User: A phenylalanine sits between an aspartate and a proline in a loop of my target, an SH3b domain-containing protein from Altererythrobacter. How does this minibinder meet it?

Target: MRMRWLLSILVITIGLGAFTPTSAQDSEVPYWASIASPEVRMRVGPSRDFPIEWVYKRRGLPIRVVRVQESWRLVEDPEGTRGWMASSLLSRERTALVIGEGLVALRDGASEQASLKWNVEPGVVGKLGACNSGWCEFDVEGRTGWVPEVRLWGTGAP

Starting binder: MKKGVLYMAESEKANIYLYISKDNKIFLSVIYYDGTKKSVLGHLKQVKDYIDEEDSDEKQAEKIIKFYFGEDLPVEEIN

Modelled complex:
């Protein structure tokens, strides 16, 4: 009869320690992404109830994701502007933006001695391939070749 | 009060985001870890007597969050 008092005390303590909220932004960020929609709104906070700060009309623009909140991403653009975008309008597809002054050669090999295939203007976006020894594979609308990594934004560690 | 920046506070159940616009609007969202959301659109005049303008910007943000959410939580400026 006295043992029944001990069993009723132990039942309550099991459930309180099992729920551990984890901030996903600190465990998975930063990472490279790109804009997947022809138009995306950048907001000042991670919901549709926050004001719009900018409207981007740059499908394929590379961005750095630096925080995650549910379906929202705090992103940084090539100019260092930060704001929140809906994750459904973003892609993990790697792209890069041509930066710097003047035309850059898209070459048939990862060398300054390799033959020129195409000239590319600053501000052009392309699909980013492998980078090795200061050169990256780059694809501008099916025109492929190698570009100096220093002429690209969206490469290296995020 | 610093305006035009995003504050975040973390509780056991939710992340709370606070933004004060230049025209003194309060945008606050409580984003629960189960994915549900509650949002408030307010104005600084509604909390004027609850906050102290001589406090730090972070302390003022913490008091605004406490006014709407009911918990005293430290804040982080997000950028």
């Amino acid at each position: 009869m006295r043992m029944r008092w001990l069993l009723s005390i132990l039942v309550i303590t099991i459930g309180l320690g099992a729920f551990t909220p984890t901030s996903a932004q600190d465990s998975e960020v930063p990472y490279w992404a790109s804009i997947a929609s022809p138009e995306v709104r950048m907001r000042v906070g991670p919901s549709r109830d926050f004001p719009i700060e900018w409207v981007y009309k740059r499908r394929g623009l590379p961005i750095r994701v630096v925080r995650v909140q549910e379906s929202w991403r705090l992103v940084e653009d090539p100019e260092g502007t930060r704001g929140w975008m809906a994750s459904s309008l973003l892609s993990r597809e790697r792209t890069a933006l041509v930066i710097g002054e003047g035309l850059v050669a898209l070459r048939d090999g990862a060398s300054e001695q390799a033959s020129l295939k195409w000239n590319v203007e600053p501000g052009v976006v392309g699909k980013l391939g492998a980078c090795n020894s200061g050169w990256c594979e780059f694809d501008v609308e099916g025109r492929t070749g190698w570009v100096p990594e220093v002429r690209l934004w969206g490469t290296g560690a995020p | 009060m610093k305006k035009g920046v995003l504050y975040m506070a973390e509780s056991e159940k939710a992340n709370i985001y606070l933004y004060i616009s230049k025209d003194n609007k309060i945008f606050l969202s409580v984003i629960y870890y189960d994915g549900t959301k509650k949002s408030v659109l307010g104005h600084l005049k509604q909390v004027k007597d609850y906050i102290d303008e001589e406090d730090s910007d972070e302390k003022q943000a913490e008091k605004i969050i406490k006014f709407y959410f009911g918990e005293d939580l430290p804040v982080e400026e997000i950028n």

Advisor: That is the target's Phe50, which the binder meets mainly with the face of a β-sheet. The site also includes the target's Pro46, Arg67, Gln69 and Trp84. Every structure and effect on binding here comes from prediction, not measurement. Each step is compared with the reference, the best design so far. Swapped residues are always the binder's, and the partners they touch are the target's.

User: Phe27 rests on the target's Phe50 and Pro51, while Ser29 touches Phe50 and hydrogen-bonds to Ser47. What about Phe27 to Tyr with Ser29 to Ala?

Advisor: The pair is predicted to boost binding and becomes the reference. Tyr27 keeps the ring's contacts, and Ala29 stays against Phe50 without the hydrogen bond. A nonpolar neighbor may suit Phe50, but neither swap is isolated.

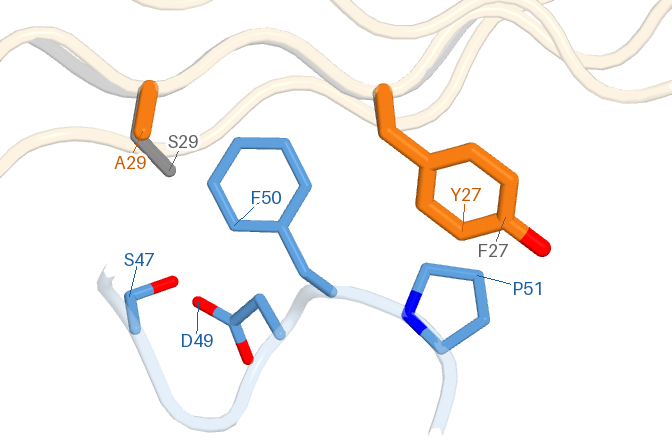
Phe27 to Tyr and Ser29 to Ala near Ser47, Phe50 and Pro51, with old side chains gray, new ones orange and target residues blue. The close-ups each come from a single predicted structure, whose polar contacts are dashed; some don't hold up in repeat predictions, and the text doesn't count them.

User: Tyr27 lies on Phe50 and Pro51, and Lys37 now only grazes Ser71 and Trp72. Suppose Tyr27 to Val and Lys37 to Arg?

Advisor: Predicted affinity falls. Val27 touches Asp49 and Phe50 but misses Pro51, Arg37 makes only glancing contacts, and the binder's Ser39 no longer packs against Asp49. Valine may be too short to replace the ring.

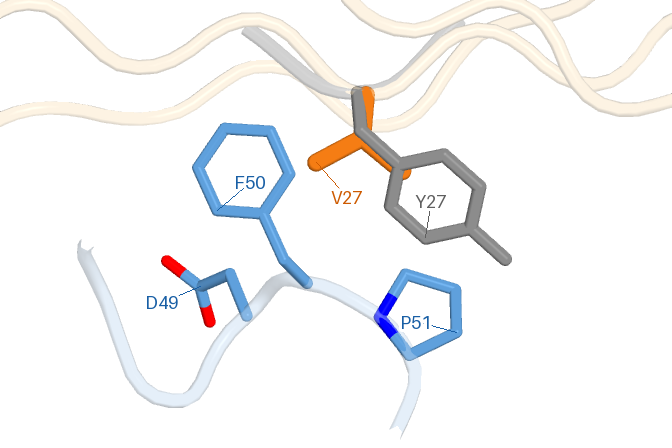
Tyr27 to Val beside the target's Asp49, Phe50 and Pro51.

User: Ile31 touches Pro46 and Gln69. What does Ile31 to Phe do?

Advisor: It ranks better and is carried forward. Phe31 keeps those partners and reaches Glu70, while the binder shifts and gives up some contacts elsewhere. The broader ring probably covers this patch more fully.

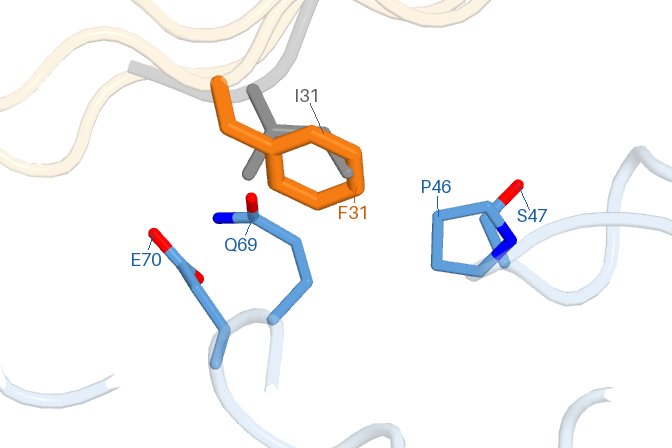
Ile31 to Phe among the target's Pro46, Gln69 and Glu70.

User: Glu76 forms a salt bridge with Arg67. And Glu76 to Ala?

Advisor: It is predicted to be tolerated, with little change, so the reference stays. Ala76 has no lasting contact, while the binder's Asn79 regains a backbone hydrogen bond to the target's Arg82. The bridge appears dispensable.

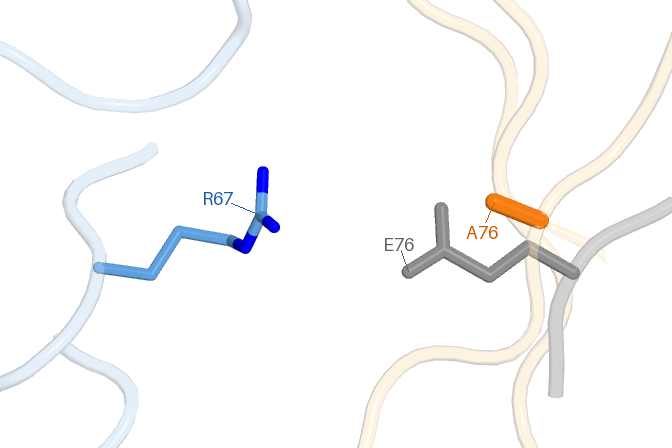
Glu76 to Ala near the target's Arg67.

User: Take Tyr27 to Met, at Phe50 and Pro51, with Tyr32 to Asn, where the tyrosine has no stable partner.

Advisor: The calculation strongly disfavors them. Met27 keeps both partners and Asn32 gains none, so the contacts do not explain it.

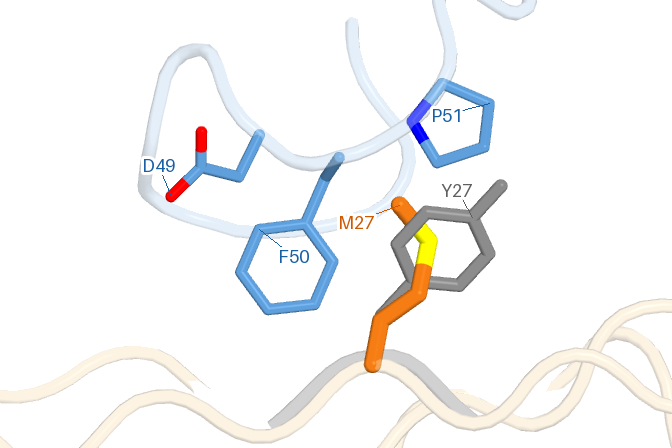
Tyr27 to Met against the target's Phe50 and Pro51.

User: Tyr19 covers Val44, Phe50 and Pro51, and Phe31 covers Pro46, Gln69 and Glu70. How do Tyr19 to Asn and Phe31 to Trp fare?

Advisor: They rank far worse, and no reliable binding arrangement emerges. Asparagine may leave a nonpolar patch bare, or tryptophan may be too bulky.

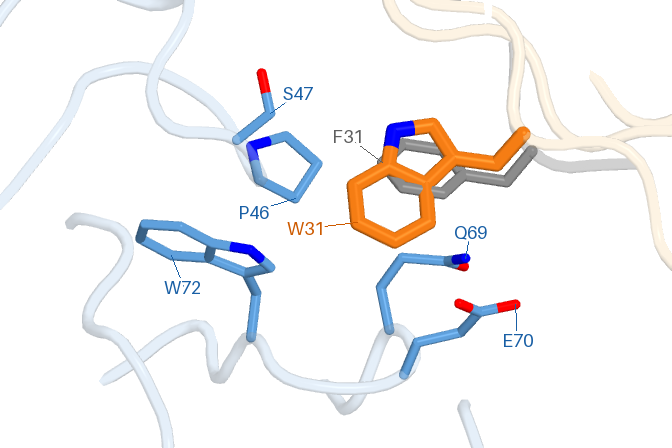
Phe31 to Trp near the target's Pro46, Gln69, Glu70 and Trp72.

User: Ala29 touches Phe50, while Leu41 has no consistent contact. What about Ala29 to Val with Leu41 to Lys?

Advisor: Predicted affinity rises, making this the reference. Val29 meets Ser47 as well as Phe50, and Lys41 brushes Asp49. The binder's Tyr17 regains Phe50, and its Lys37 hydrogen-bonds to Ser47. Fuller packing, positive charge near the aspartate, or both could contribute.

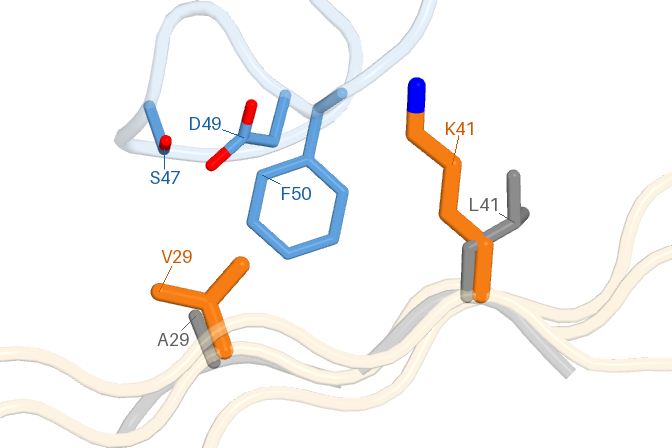
Ala29 to Val and Leu41 to Lys by the target's Ser47, Asp49 and Phe50.

User: Suppose Tyr27 to Phe, over Phe50 and Pro51, with Ala61 to Ile, in a helix without target contact?

Advisor: The design ranks about the same, and the reference is unchanged. Phe27 keeps both partners and Ile61 has none, suggesting that the hydroxyl at 27 matters little.

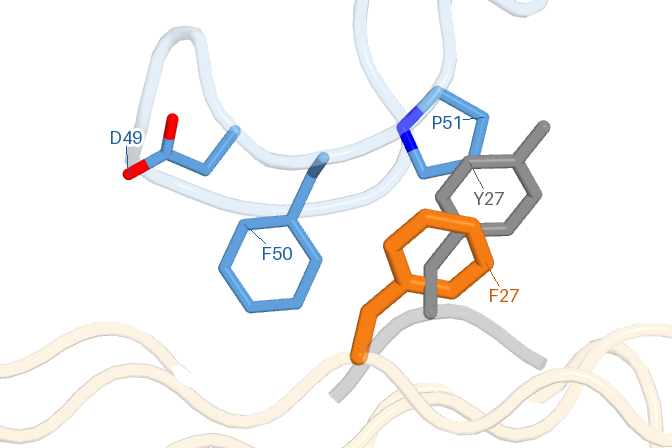
Tyr27 to Phe beside the target's Phe50 and Pro51.

User: Tyr17 touches Pro46, Phe50, Gln69 and Trp84, and hydrogen-bonds to Gln69. What follows from Tyr17 to His?

Advisor: This swap is predicted to diminish binding. His17 loses Trp84 and the hydrogen bond while keeping the other packing. Its smaller ring probably cannot span the same distance.

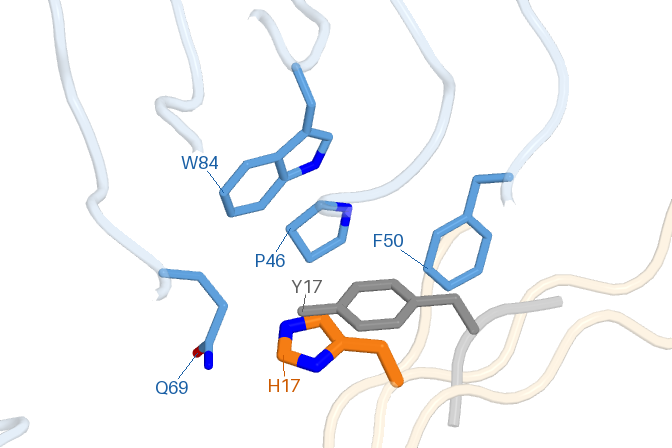
Tyr17 to His among the target's Pro46, Phe50, Gln69 and Trp84.

User: Asn15 also hydrogen-bonds to Gln69. What about Asn15 to Asp with Tyr17 to Lys?

Advisor: The combination is predicted to be highly damaging, leaving the binder's placement uncertain. Both partners of Gln69 change, and a charge among the target's rings is plausibly costly.

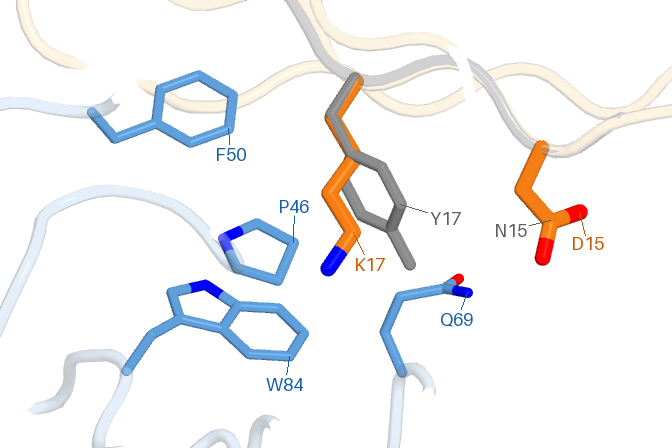
Asn15 to Asp and Tyr17 to Lys, overlaid on the reference pose, near the target's Pro46, Phe50, Gln69 and Trp84.

User: Leu6, in a loop, contacts Gly45, Phe50 and Trp84, and Tyr32 skims Glu70. How about Leu6 to Val and Tyr32 to His?

Advisor: Predicted affinity falls sharply. The binder shifts, Val6 merely grazes Val44, and His32 still skims Glu70. Leucine's extra reach may matter, though the swap at 32 could share the blame.

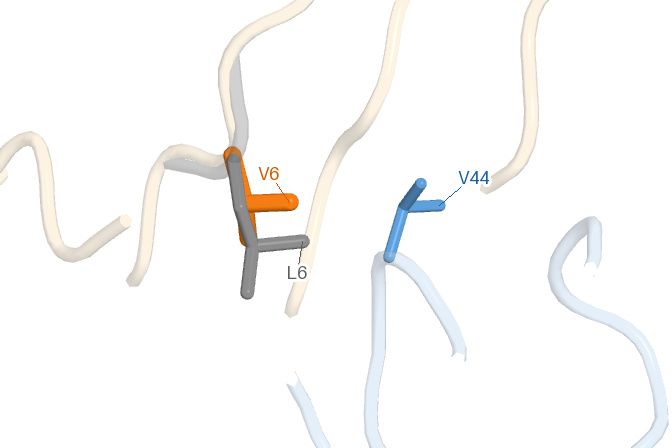
Leu6 to Val near the target's Val44, with the old binder overlaid on the new pose.

User: With Tyr27 on Phe50 and Pro51, and Tyr32 just reaching Glu70, what do Tyr27 to Arg and Tyr32 to Ile give?

Advisor: They rank much worse. Arg27 retains only Phe50, and Ile32 has no lasting contact. Arginine may cover the proline poorly, or Tyr32 may support the binder's own fold.

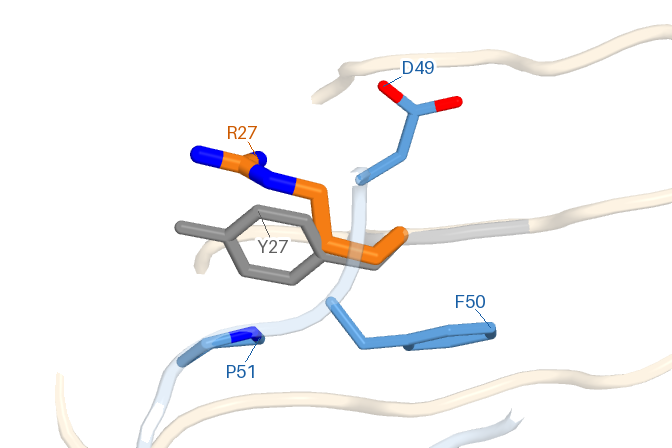
Tyr27 to Arg by the target's Asp49, Phe50 and Pro51, with the old binder overlaid on the new pose.

User: And Tyr27 to Gln with Glu76 to Gln, changing the ring over Pro51 and the bridge to Arg67?

Advisor: The calculation disfavors this step. Gln27 touches Asp49 and Phe50 but not Pro51, and Gln76 hardly reaches Arg67. Since alanine at 76 is tolerated, the missing ring is the likelier cause.

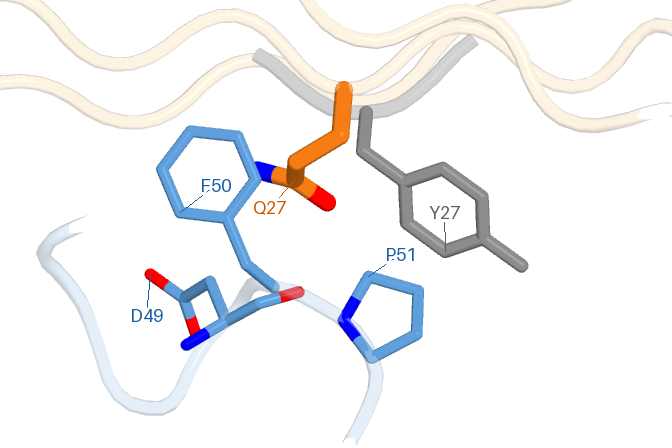
Tyr27 to Gln near the target's Asp49, Phe50 and Pro51.

User: Phe31 lies on Pro46, Gln69 and Glu70, and Ile78 on Arg67. What about Phe31 to Thr with Ile78 to Glu?

Advisor: Together they are predicted to diminish binding greatly. Thr31 hydrogen-bonds to Glu70, Glu78 finds no stable partner, and the shifted binder loses the bond between its Asn15 and the target's Gln69. Polar groups apparently fail to replace the nonpolar packing.

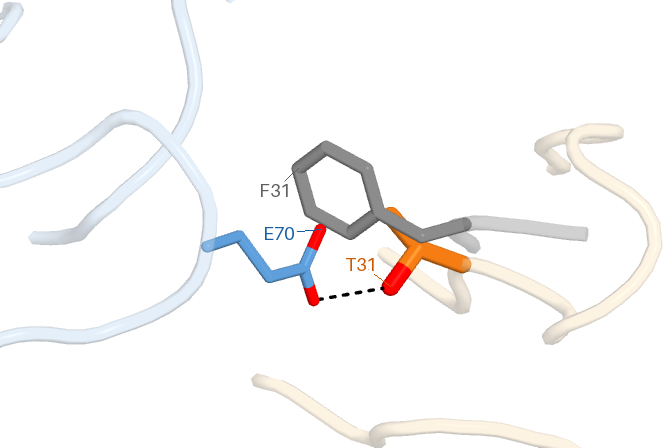
Phe31 to Thr beside the target's Glu70, with the old binder overlaid on the new pose.

User: Lys41 brushes Asp49, and Ile78 leans on Arg67. Suppose Lys41 to His and Ile78 to Trp?

Advisor: That ranks worse. His41 loses contact, while Trp78 reaches Arg67 and Trp84. However, the binder's Tyr17 loses Trp84, its Tyr19 loses Pro51, and its Glu76 loses the salt bridge. The large ring may crowd out existing contacts.

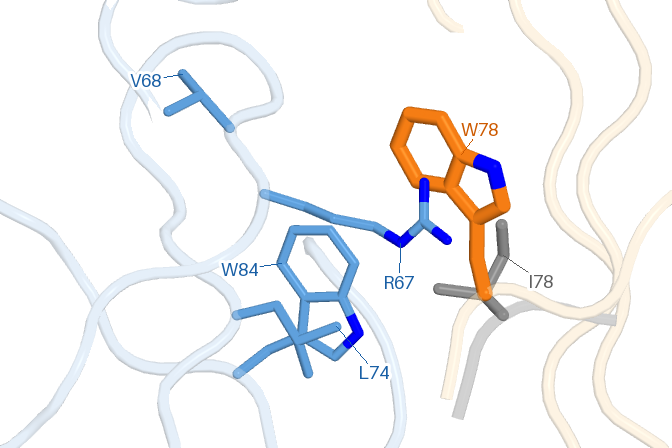
Ile78 to Trp among the target's Arg67, Leu74 and Trp84.

User: Tyr17 spans Pro46, Phe50 and Trp84 and bonds to Gln69, while Val29 touches Ser47 and Phe50. What of Tyr17 to Phe with Val29 to Ala?

Advisor: Predicted affinity falls. The binder shifts, Phe17 loses Phe50 and the hydrogen bond, and both Ala29 and the binder's Lys37 lose Ser47. The tyrosine's hydroxyl, the valine's bulk, or both may help seat the sheet.

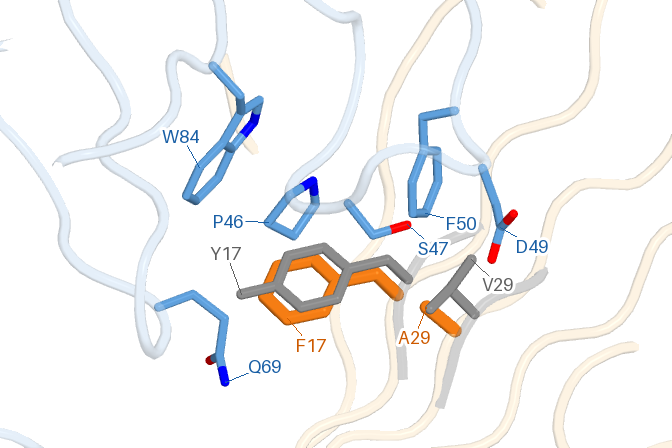
Tyr17 to Phe and Val29 to Ala near the target's Ser47, Phe50, Gln69 and Trp84.

User: Tyr19 rests on Val44, Phe50 and Pro51, and Tyr32 grazes Glu70. What about Tyr19 to Lys with Tyr32 to Lys?

Advisor: These are predicted to be very damaging, and no dependable pose results. Lysine probably suits that nonpolar patch poorly, though the swap at 32 clouds the cause.

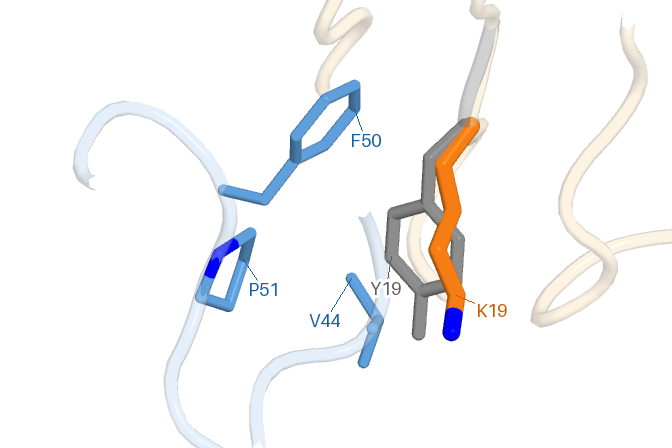
Tyr19 to Lys, overlaid on the reference pose, by the target's Val44, Phe50 and Pro51.

User: Which design is best overall, and what does this target want?

Advisor: The best carries Phe27 to Tyr, Ser29 to Val, Ile31 to Phe and Leu41 to Lys. It ranks far better than the start, with a confidently predicted interface.

Final binder: MKKGVLYMAESEKANIYLYISKDNKIYLVVFYYDGTKKSVKGHLKQVKDYIDEEDSDEKQAEKIIKFYFGEDLPVEEIN

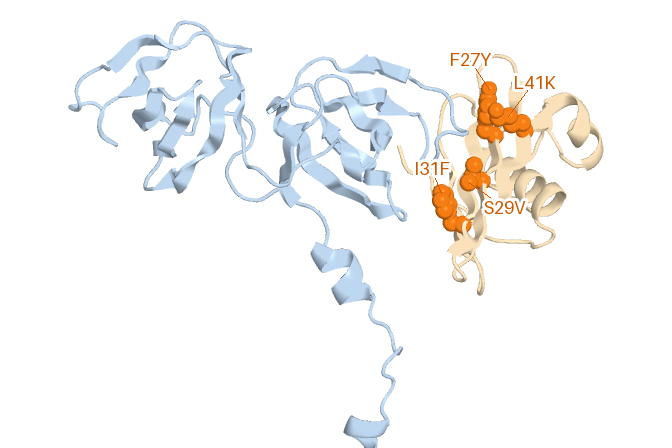
The final complex, with the target pale blue, the binder pale orange and side chains that differ from the start as orange spheres.

The predictions favor surrounding the target's Phe50 with aromatic and nonpolar binder residues: Leu6, Tyr17, Tyr19, Val29 and either Tyr or Phe at 27. The clearest evidence supports Phe31 over the target's Pro46, Gln69 and Glu70, and Tyr17 reaching Trp84 while hydrogen-bonding to Gln69.

Around that core, the best design has Asn15 bonding to the target's Gln69, Lys37 and Ser39 engaging Asp49, Lys41 nearby, and Ile78 against Arg67. The salt bridge from the binder's Glu76 appears optional.

The predictions argue against smaller or charged replacements for the binder's rings at 17, 19, 27 and 31, shortening Leu6, tryptophan at 31 or 78, and replacing Tyr32. Most of these warnings come from paired swaps, so the blame on any single residue remains uncertain.